The starting design was a nanobody of 119 residues, modelled against a predicted SnoaL-like aldol condensation-catalyzing enzyme from Glycomyces. It lay across a target helix and the neighbouring loop and strand. All structures and effects described here came from computer prediction, and real binding may differ.

Target: MTTDKKQIIRTALAELFGSGGTDALEPYLKDDFTDRGPGIVASGKDEWLEAVRRIPAADMKIEIRLLLEDGDHVTMLSRRWLPWAGHWIAAADVWRFEGDRIAEHVEVFQPIPEDAAAPVPHSLMP

Starting nanobody: QVQLQESGGGLVQSGGSLRLSCAASRNTGEIAFMGWYRQAPGNQRELVASILSNGGTNYVDSVKGRFTISRDIAENTVYLQMNSLNPEDTAVYYCKGARWNRDTLTAYWGKGTQVTVSS

Residues are numbered sequentially along each chain, without an antibody numbering scheme, and belong to the nanobody unless marked as the target's. In CDR3, W100 rested against target R10, L13 and I64, L105 against target A14, F17 and I62, and D103 formed a salt bridge with target R10. K96 and framework Y37 hydrogen-bonded to the target backbone. F33 in CDR1 covered target G18 and S19, while CDR2 reached target E15 and D23. Each step mutated the running best, initially this design, and was compared with it.

Step 1 introduced L52H/K96I, and predicted binding was greatly reduced. L52 had lain against target E15, and K96 had hydrogen-bonded to the backbone of target G18 and A58. An isoleucine side chain cannot donate such bonds, which may explain the loss, but the variant could not be placed reliably and the histidine may also have contributed.

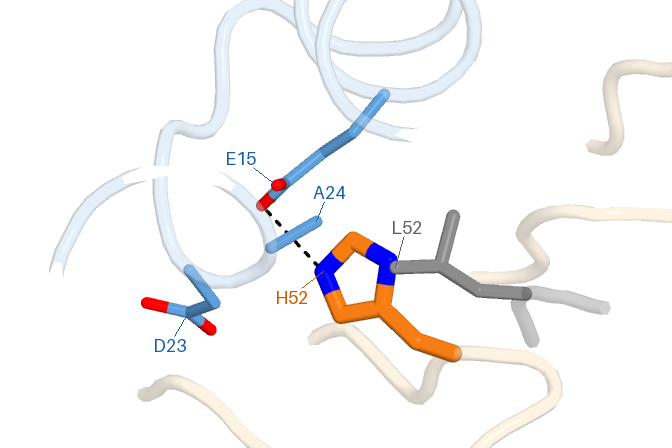
L52H near target E15, D23 and A24, with the old side chain in gray, the new one in orange and target residues in blue. Dashes in these pictures mark polar contacts in a single prediction; only those that persist from model to model count as bonds in the text.

With A32L/F33L in step 2, the modelled interaction got weaker. A32 had only grazed target A14, whereas F33 had covered target G18 and S19. No dependable binding arrangement emerged. Glycine leaves the backbone exposed, and a flat ring may cover such a surface better than branched leucine; added bulk at position 32 was another possible cost.

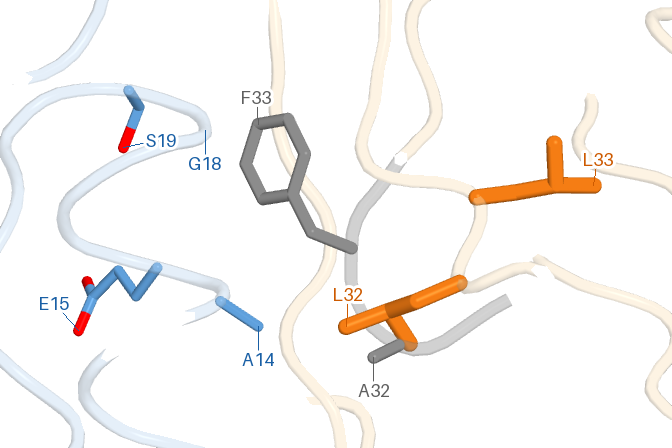
A32L/F33L superimposed on the earlier pose, beside target A14, E15, G18 and S19.

Step 3 combined F33R/D103Y/T104R and gave lower predicted affinity. The mutations removed the ring over target G18, the carboxylate paired with target R10 and the threonine against target E63. With the variant's placement uncertain, nothing showed which mattered most. The starting design remained the running best.

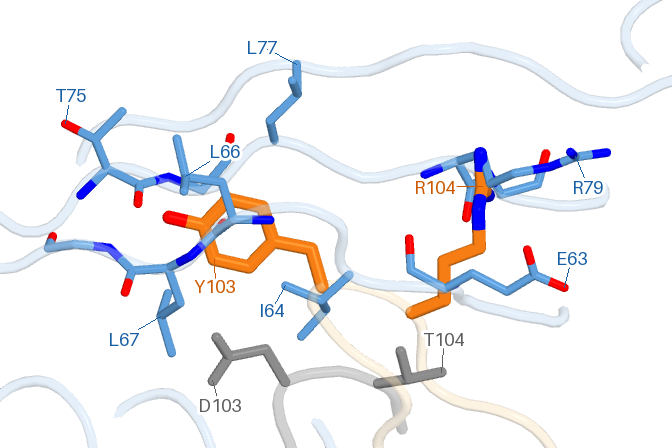
D103Y and T104R superimposed on the earlier pose, with target residues including E63, I64, L66 and L67.

In step 4, A32G/N58R improved predicted binding. In CDR2, the hydrogen bond from N58 to target D23 became a salt bridge from R58, a plausible benefit of offering a positive charge to an acidic loop residue. G32, like the alanine, only brushed target A14, although its contribution could not be separated. Both mutations were carried forward.

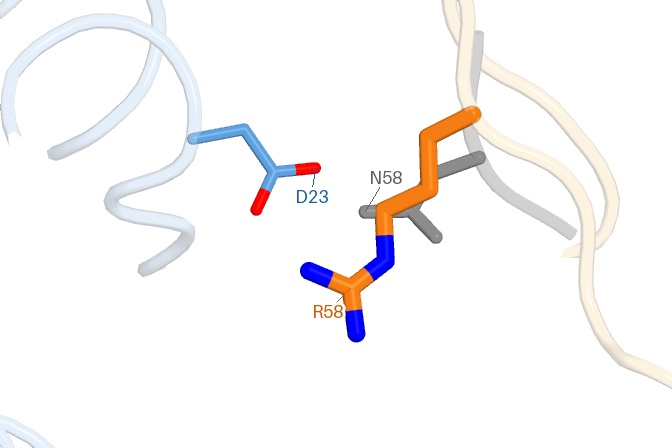
N58R beside target D23.

Step 5 made the single mutation A107L, and the modelled interaction got stronger. This CDR3 alanine had made no consistent contact, but leucine reached target F17 and I62, probably burying hydrophobic surface beyond the reach of a methyl group. Elsewhere, A98 settled against target A14, D103 met target L66, and W100 gained a hydrogen bond to the backbone of target R10. L107 joined the running best.

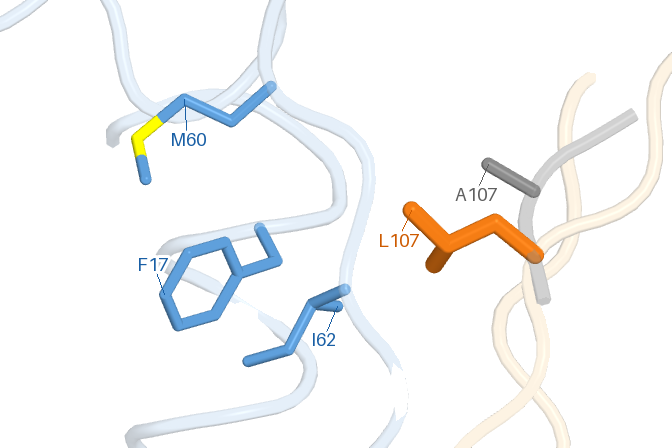
A107L near target F17, M60 and I62.

The I31P/S53D variant of step 6 was expected to be a stronger binder. S53 in CDR2 had scarcely reached target Q7 and T11, whereas aspartate hydrogen-bonded to both and sat against the threonine. A carboxylate is a good acceptor for these polar helix residues, which may have outweighed the loss of some CDR3 contacts with target I64 and L66. Position 31 had no lasting contact before or after, though proline could have affected the shape of CDR1. Both mutations were kept.

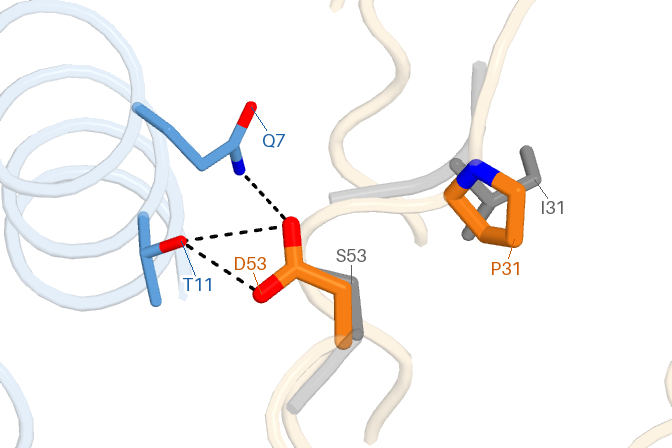
I31P/S53D with target Q7 and T11.

Step 7 tried D103G/L105Q, and predicted affinity was much lower. In the running best, D103 now paired with target K6 and lay against target L67, while L105 touched target A14. The variant had no trustworthy pose. Losing the charge pair, loosening the loop with glycine and putting a polar amide on a nonpolar surface were all possible causes.

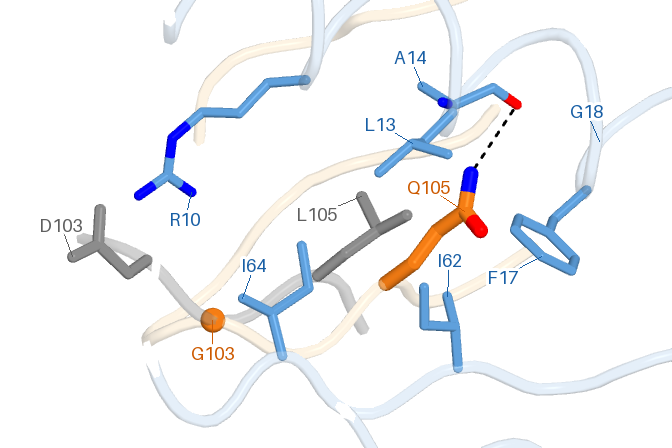
D103G/L105Q with target residues including R10, L13, A14 and F17.

After E30F/F33P in step 8, the modelled interaction got far weaker. These CDR1 mutations removed the acid that had formed a salt bridge with target R10 and the ring that had covered target A14, G18 and S19. Proline may also have distorted the backbone, but the complex was too uncertain to show this.

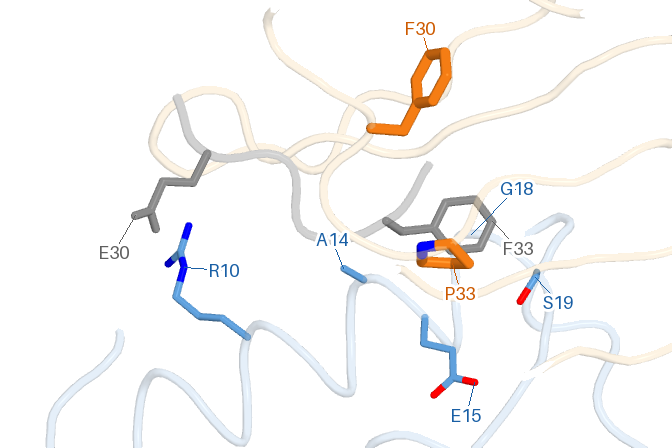
E30F/F33P near target R10, A14, E15, G18 and S19.

Step 9 tested W100E alone, and predicted binding was sharply reduced. Tryptophan had spanned target R10, L13, I64 and L67 and hydrogen-bonded to the backbone of target R10. Although glutamate might seem a natural partner for that arginine, no reliable complex was predicted. The site apparently depended on a broad, largely nonpolar side chain bridging helix and strand, for which a charge was no substitute.

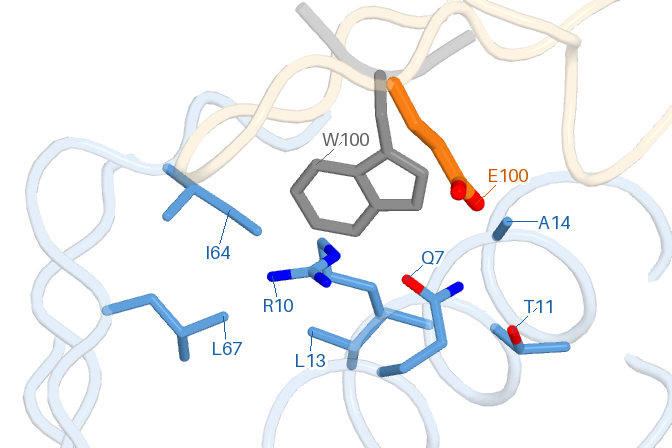
W100E among target residues including R10, L13, I64 and L67.

In step 10, G32W/D53Q/W100L gave much lower predicted affinity. It put a bulky ring where glycine had skimmed target A14, replaced the aspartate bonded to target Q7 and T11, and exchanged W100 for a smaller side chain unable to hydrogen-bond. Any of these could have been costly, and the new contacts could not be established.

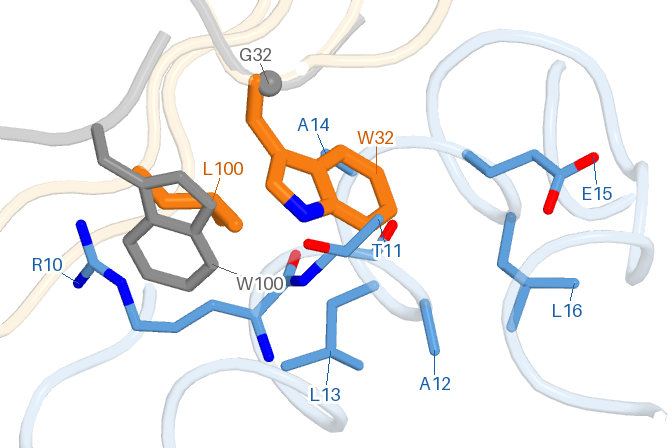
G32W and W100L superimposed on the earlier pose, along target R10 to L16.

Step 11 produced F33N/N54Q/L105A, which was expected to be a far weaker binder. N54 had been only marginally in contact with target T11 and A24, so the likelier cause was the loss of hydrophobic bulk from F33 and L105 around target A14. No credible pose was available to check this inference.

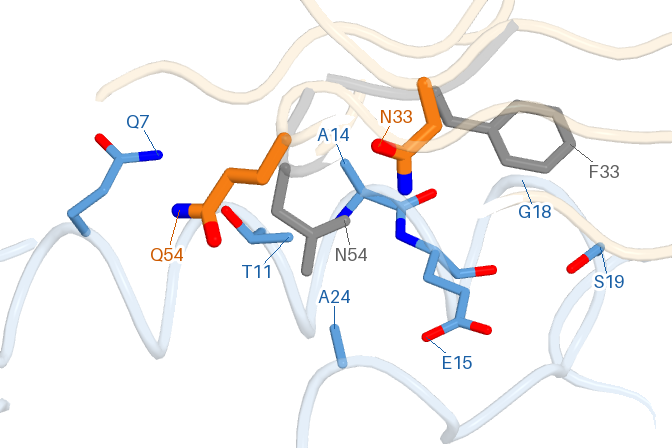
F33N and N54Q superimposed on the earlier pose, with target residues including T11, A14, G18, S19 and A24.

With F33Y/L52R/T104S in step 12, predicted binding was greatly reduced. Tyrosine kept the contacts with target A14, G18 and S19, and serine, like threonine, just grazed target I64. R52 traded leucine's contact with target T11 for target A24 and added a salt bridge to target E15. These contacts did not explain the loss, and a new salt bridge was evidently no guarantee of a better design.

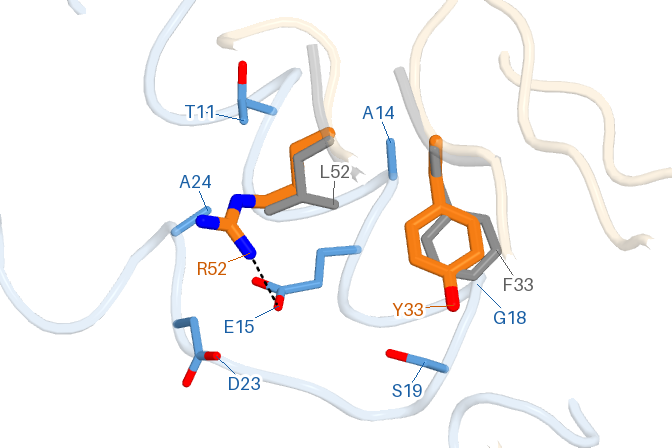
F33Y and L52R with target residues including T11, A14, E15, G18 and A24.

Step 13 introduced N54P/T57S, and the modelled interaction got weaker. Proline settled against target T11, while serine lost threonine's faint contact with target D23. The neighbouring D53 no longer hydrogen-bonded to target Q7 and T11 or rested on the latter, suggesting that CDR2 had shifted at the expense of a more useful interaction. The running best was still the design from step 6.

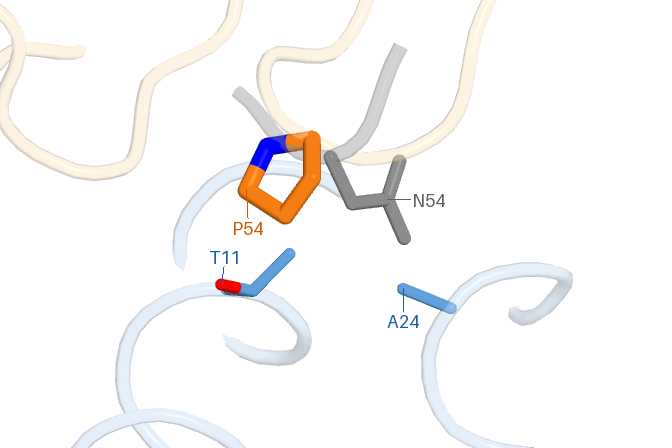
N54P beside target T11 and A24.

For R99F/N101G/T104N in step 14, predicted affinity was higher. Position 99 still made no persistent contact, G101 came only lightly against target R10, and N104 brushed target I64 as threonine had. E30 even lost its salt bridge to target R10. The contacts thus gave no clear reason for the gain, although a change in the preferred shape of CDR3 was possible. All three mutations were retained.

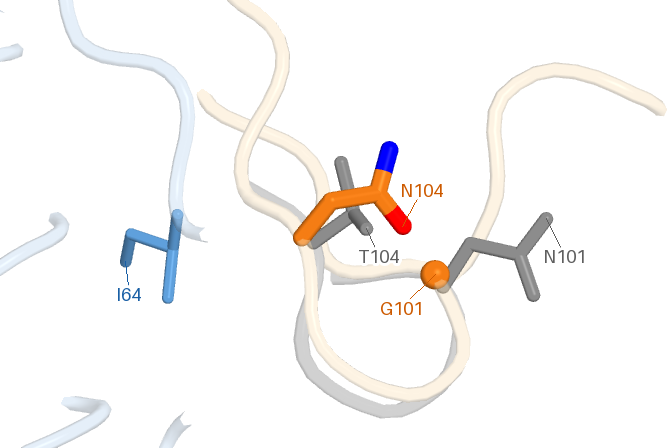
N101G and T104N with target I64.

Step 15 paired F33L/L105F, and predicted binding was reduced. L33 kept target A14 and G18 but exchanged target S19 for E15. F105 extended beyond target A14 to I62 and I64, and E30 regained its salt bridge with target R10. Touching more of the target did not bring a better result, perhaps because the ring was missed at position 33 or fitted awkwardly at 105.

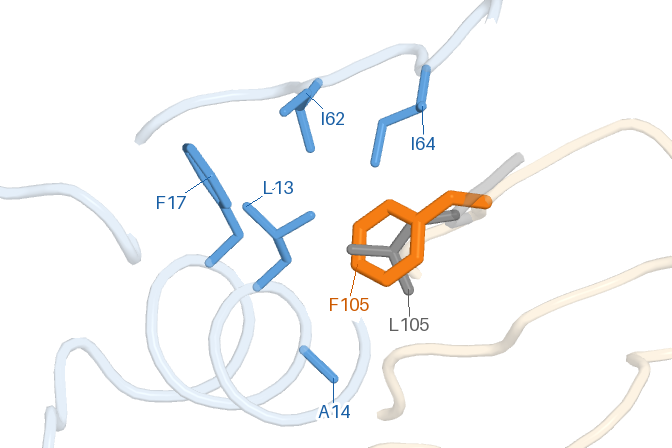
L105F among target L13, A14, F17, I62 and I64.

In step 16, L105V/L107F made the modelled interaction much weaker. Position 105 moved from target A14 to R10 and I64, while F107 touched target A14 and I62 as well as F17. W100 and D103 gained contacts, but W100 lost its hydrogen bond to the backbone of target R10, and L52 and D53 no longer rested on target T11. Reshaping the leucine pair seemed to have disturbed the fit well beyond those positions.

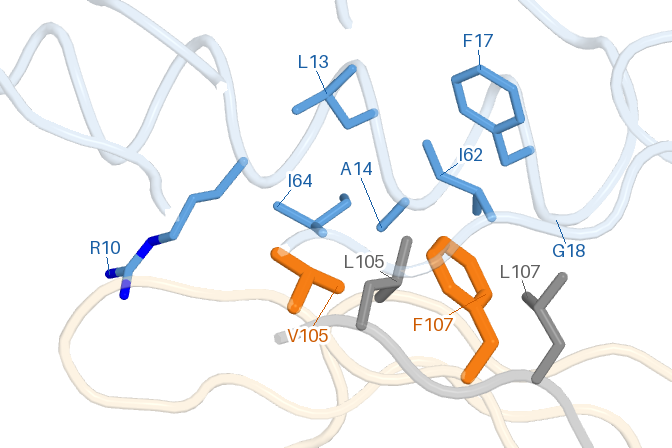
L105V/L107F with target residues including R10, A14, F17, I62 and I64.

The K96R/R102L variant of step 17 was expected to be a stronger binder. R96 preserved lysine's hydrogen bonds to the backbone of target F17, G18 and A58, a role well suited to the donor-rich guanidinium group. R102 had hardly touched target R10, whereas L102 hydrogen-bonded to it through its own backbone. D103 also gained a salt bridge with target R10, F33 reached target E15, and L52 reached target A24. Removing a positive charge near the target's arginine may have helped, but neither mutation was tested alone. Both were carried forward.

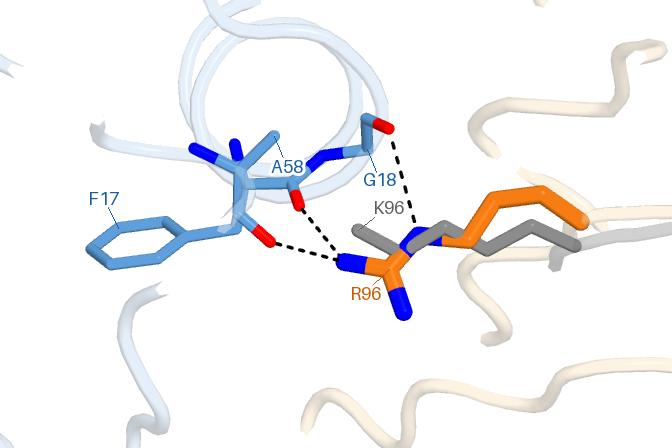
K96R beside target F17, G18 and A58.

Step 18 tried F33N/L52M/A98I, and predicted affinity was far lower. F33 had covered target A14, E15, G18 and S19, L52 had lain across target T11, E15 and A24, and A98 had fitted against target A14. The variant could not be positioned with confidence, leaving loss of the ring, a more flexible side chain at 52 and crowding by isoleucine as possible explanations.

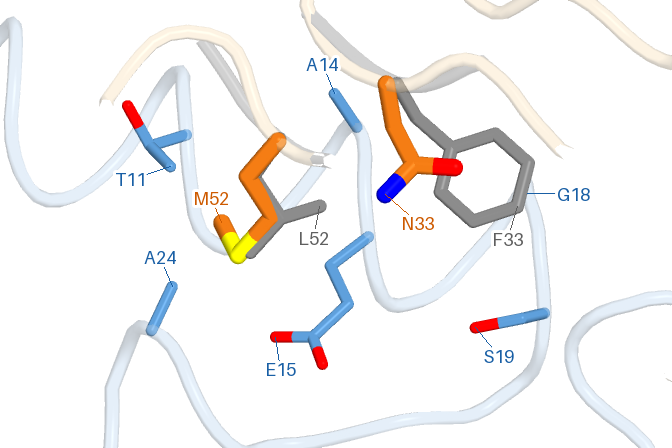
F33N and L52M superimposed on the earlier pose, with target T11, A14, E15, G18, S19 and A24.

The best design overall was that of step 17, carrying I31P/A32G/S53D/N58R/K96R/R99F/N101G/R102L/T104N/A107L. Its interface was predicted with confidence, and it was expected to be a much stronger binder than the starting nanobody.

Final nanobody: QVQLQESGGGLVQSGGSLRLSCAASRNTGEPGFMGWYRQAPGNQRELVASILDNGGTRYVDSVKGRFTISRDIAENTVYLQMNSLNPEDTAVYYCRGAFWGLDNLTLYWGKGTQVTVSS

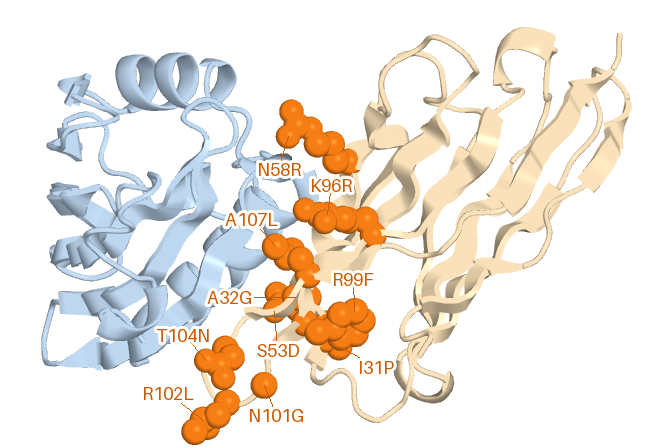
The whole final complex, with the target in pale blue, the nanobody in pale orange and side chains that differ from the start as orange spheres.

Taken together, the predictions favored a closely fitted hydrophobic centre over target L13, A14, F17 and G18. This meant tryptophan at 100 between helix and strand, phenylalanine at 33 over the target glycine, and leucines at 105 and 107, with L52 alongside on target E15. Only W100 and L107 were supported by single mutations. Every variant that replaced F33, L52 or L105 fared worse, but each carried other mutations too.

Around that centre, the predictions favored matched polar groups: aspartate at 53 for target Q7 and T11, aspartate at 103 for target K6 and R10, and arginine or lysine at 96, together with Y37, for the backbone around target G18. Arginine at 58 accompanied a gain, although its salt bridge to target D23 was not among the final contacts. The changes to avoid were those that accompanied weaker predicted binding: shrinking the central side chains or making them polar, swapping leucines and aromatic rings on the assumption that any hydrophobic residue would fit, and gaining a new contact at the cost of established hydrogen bonds.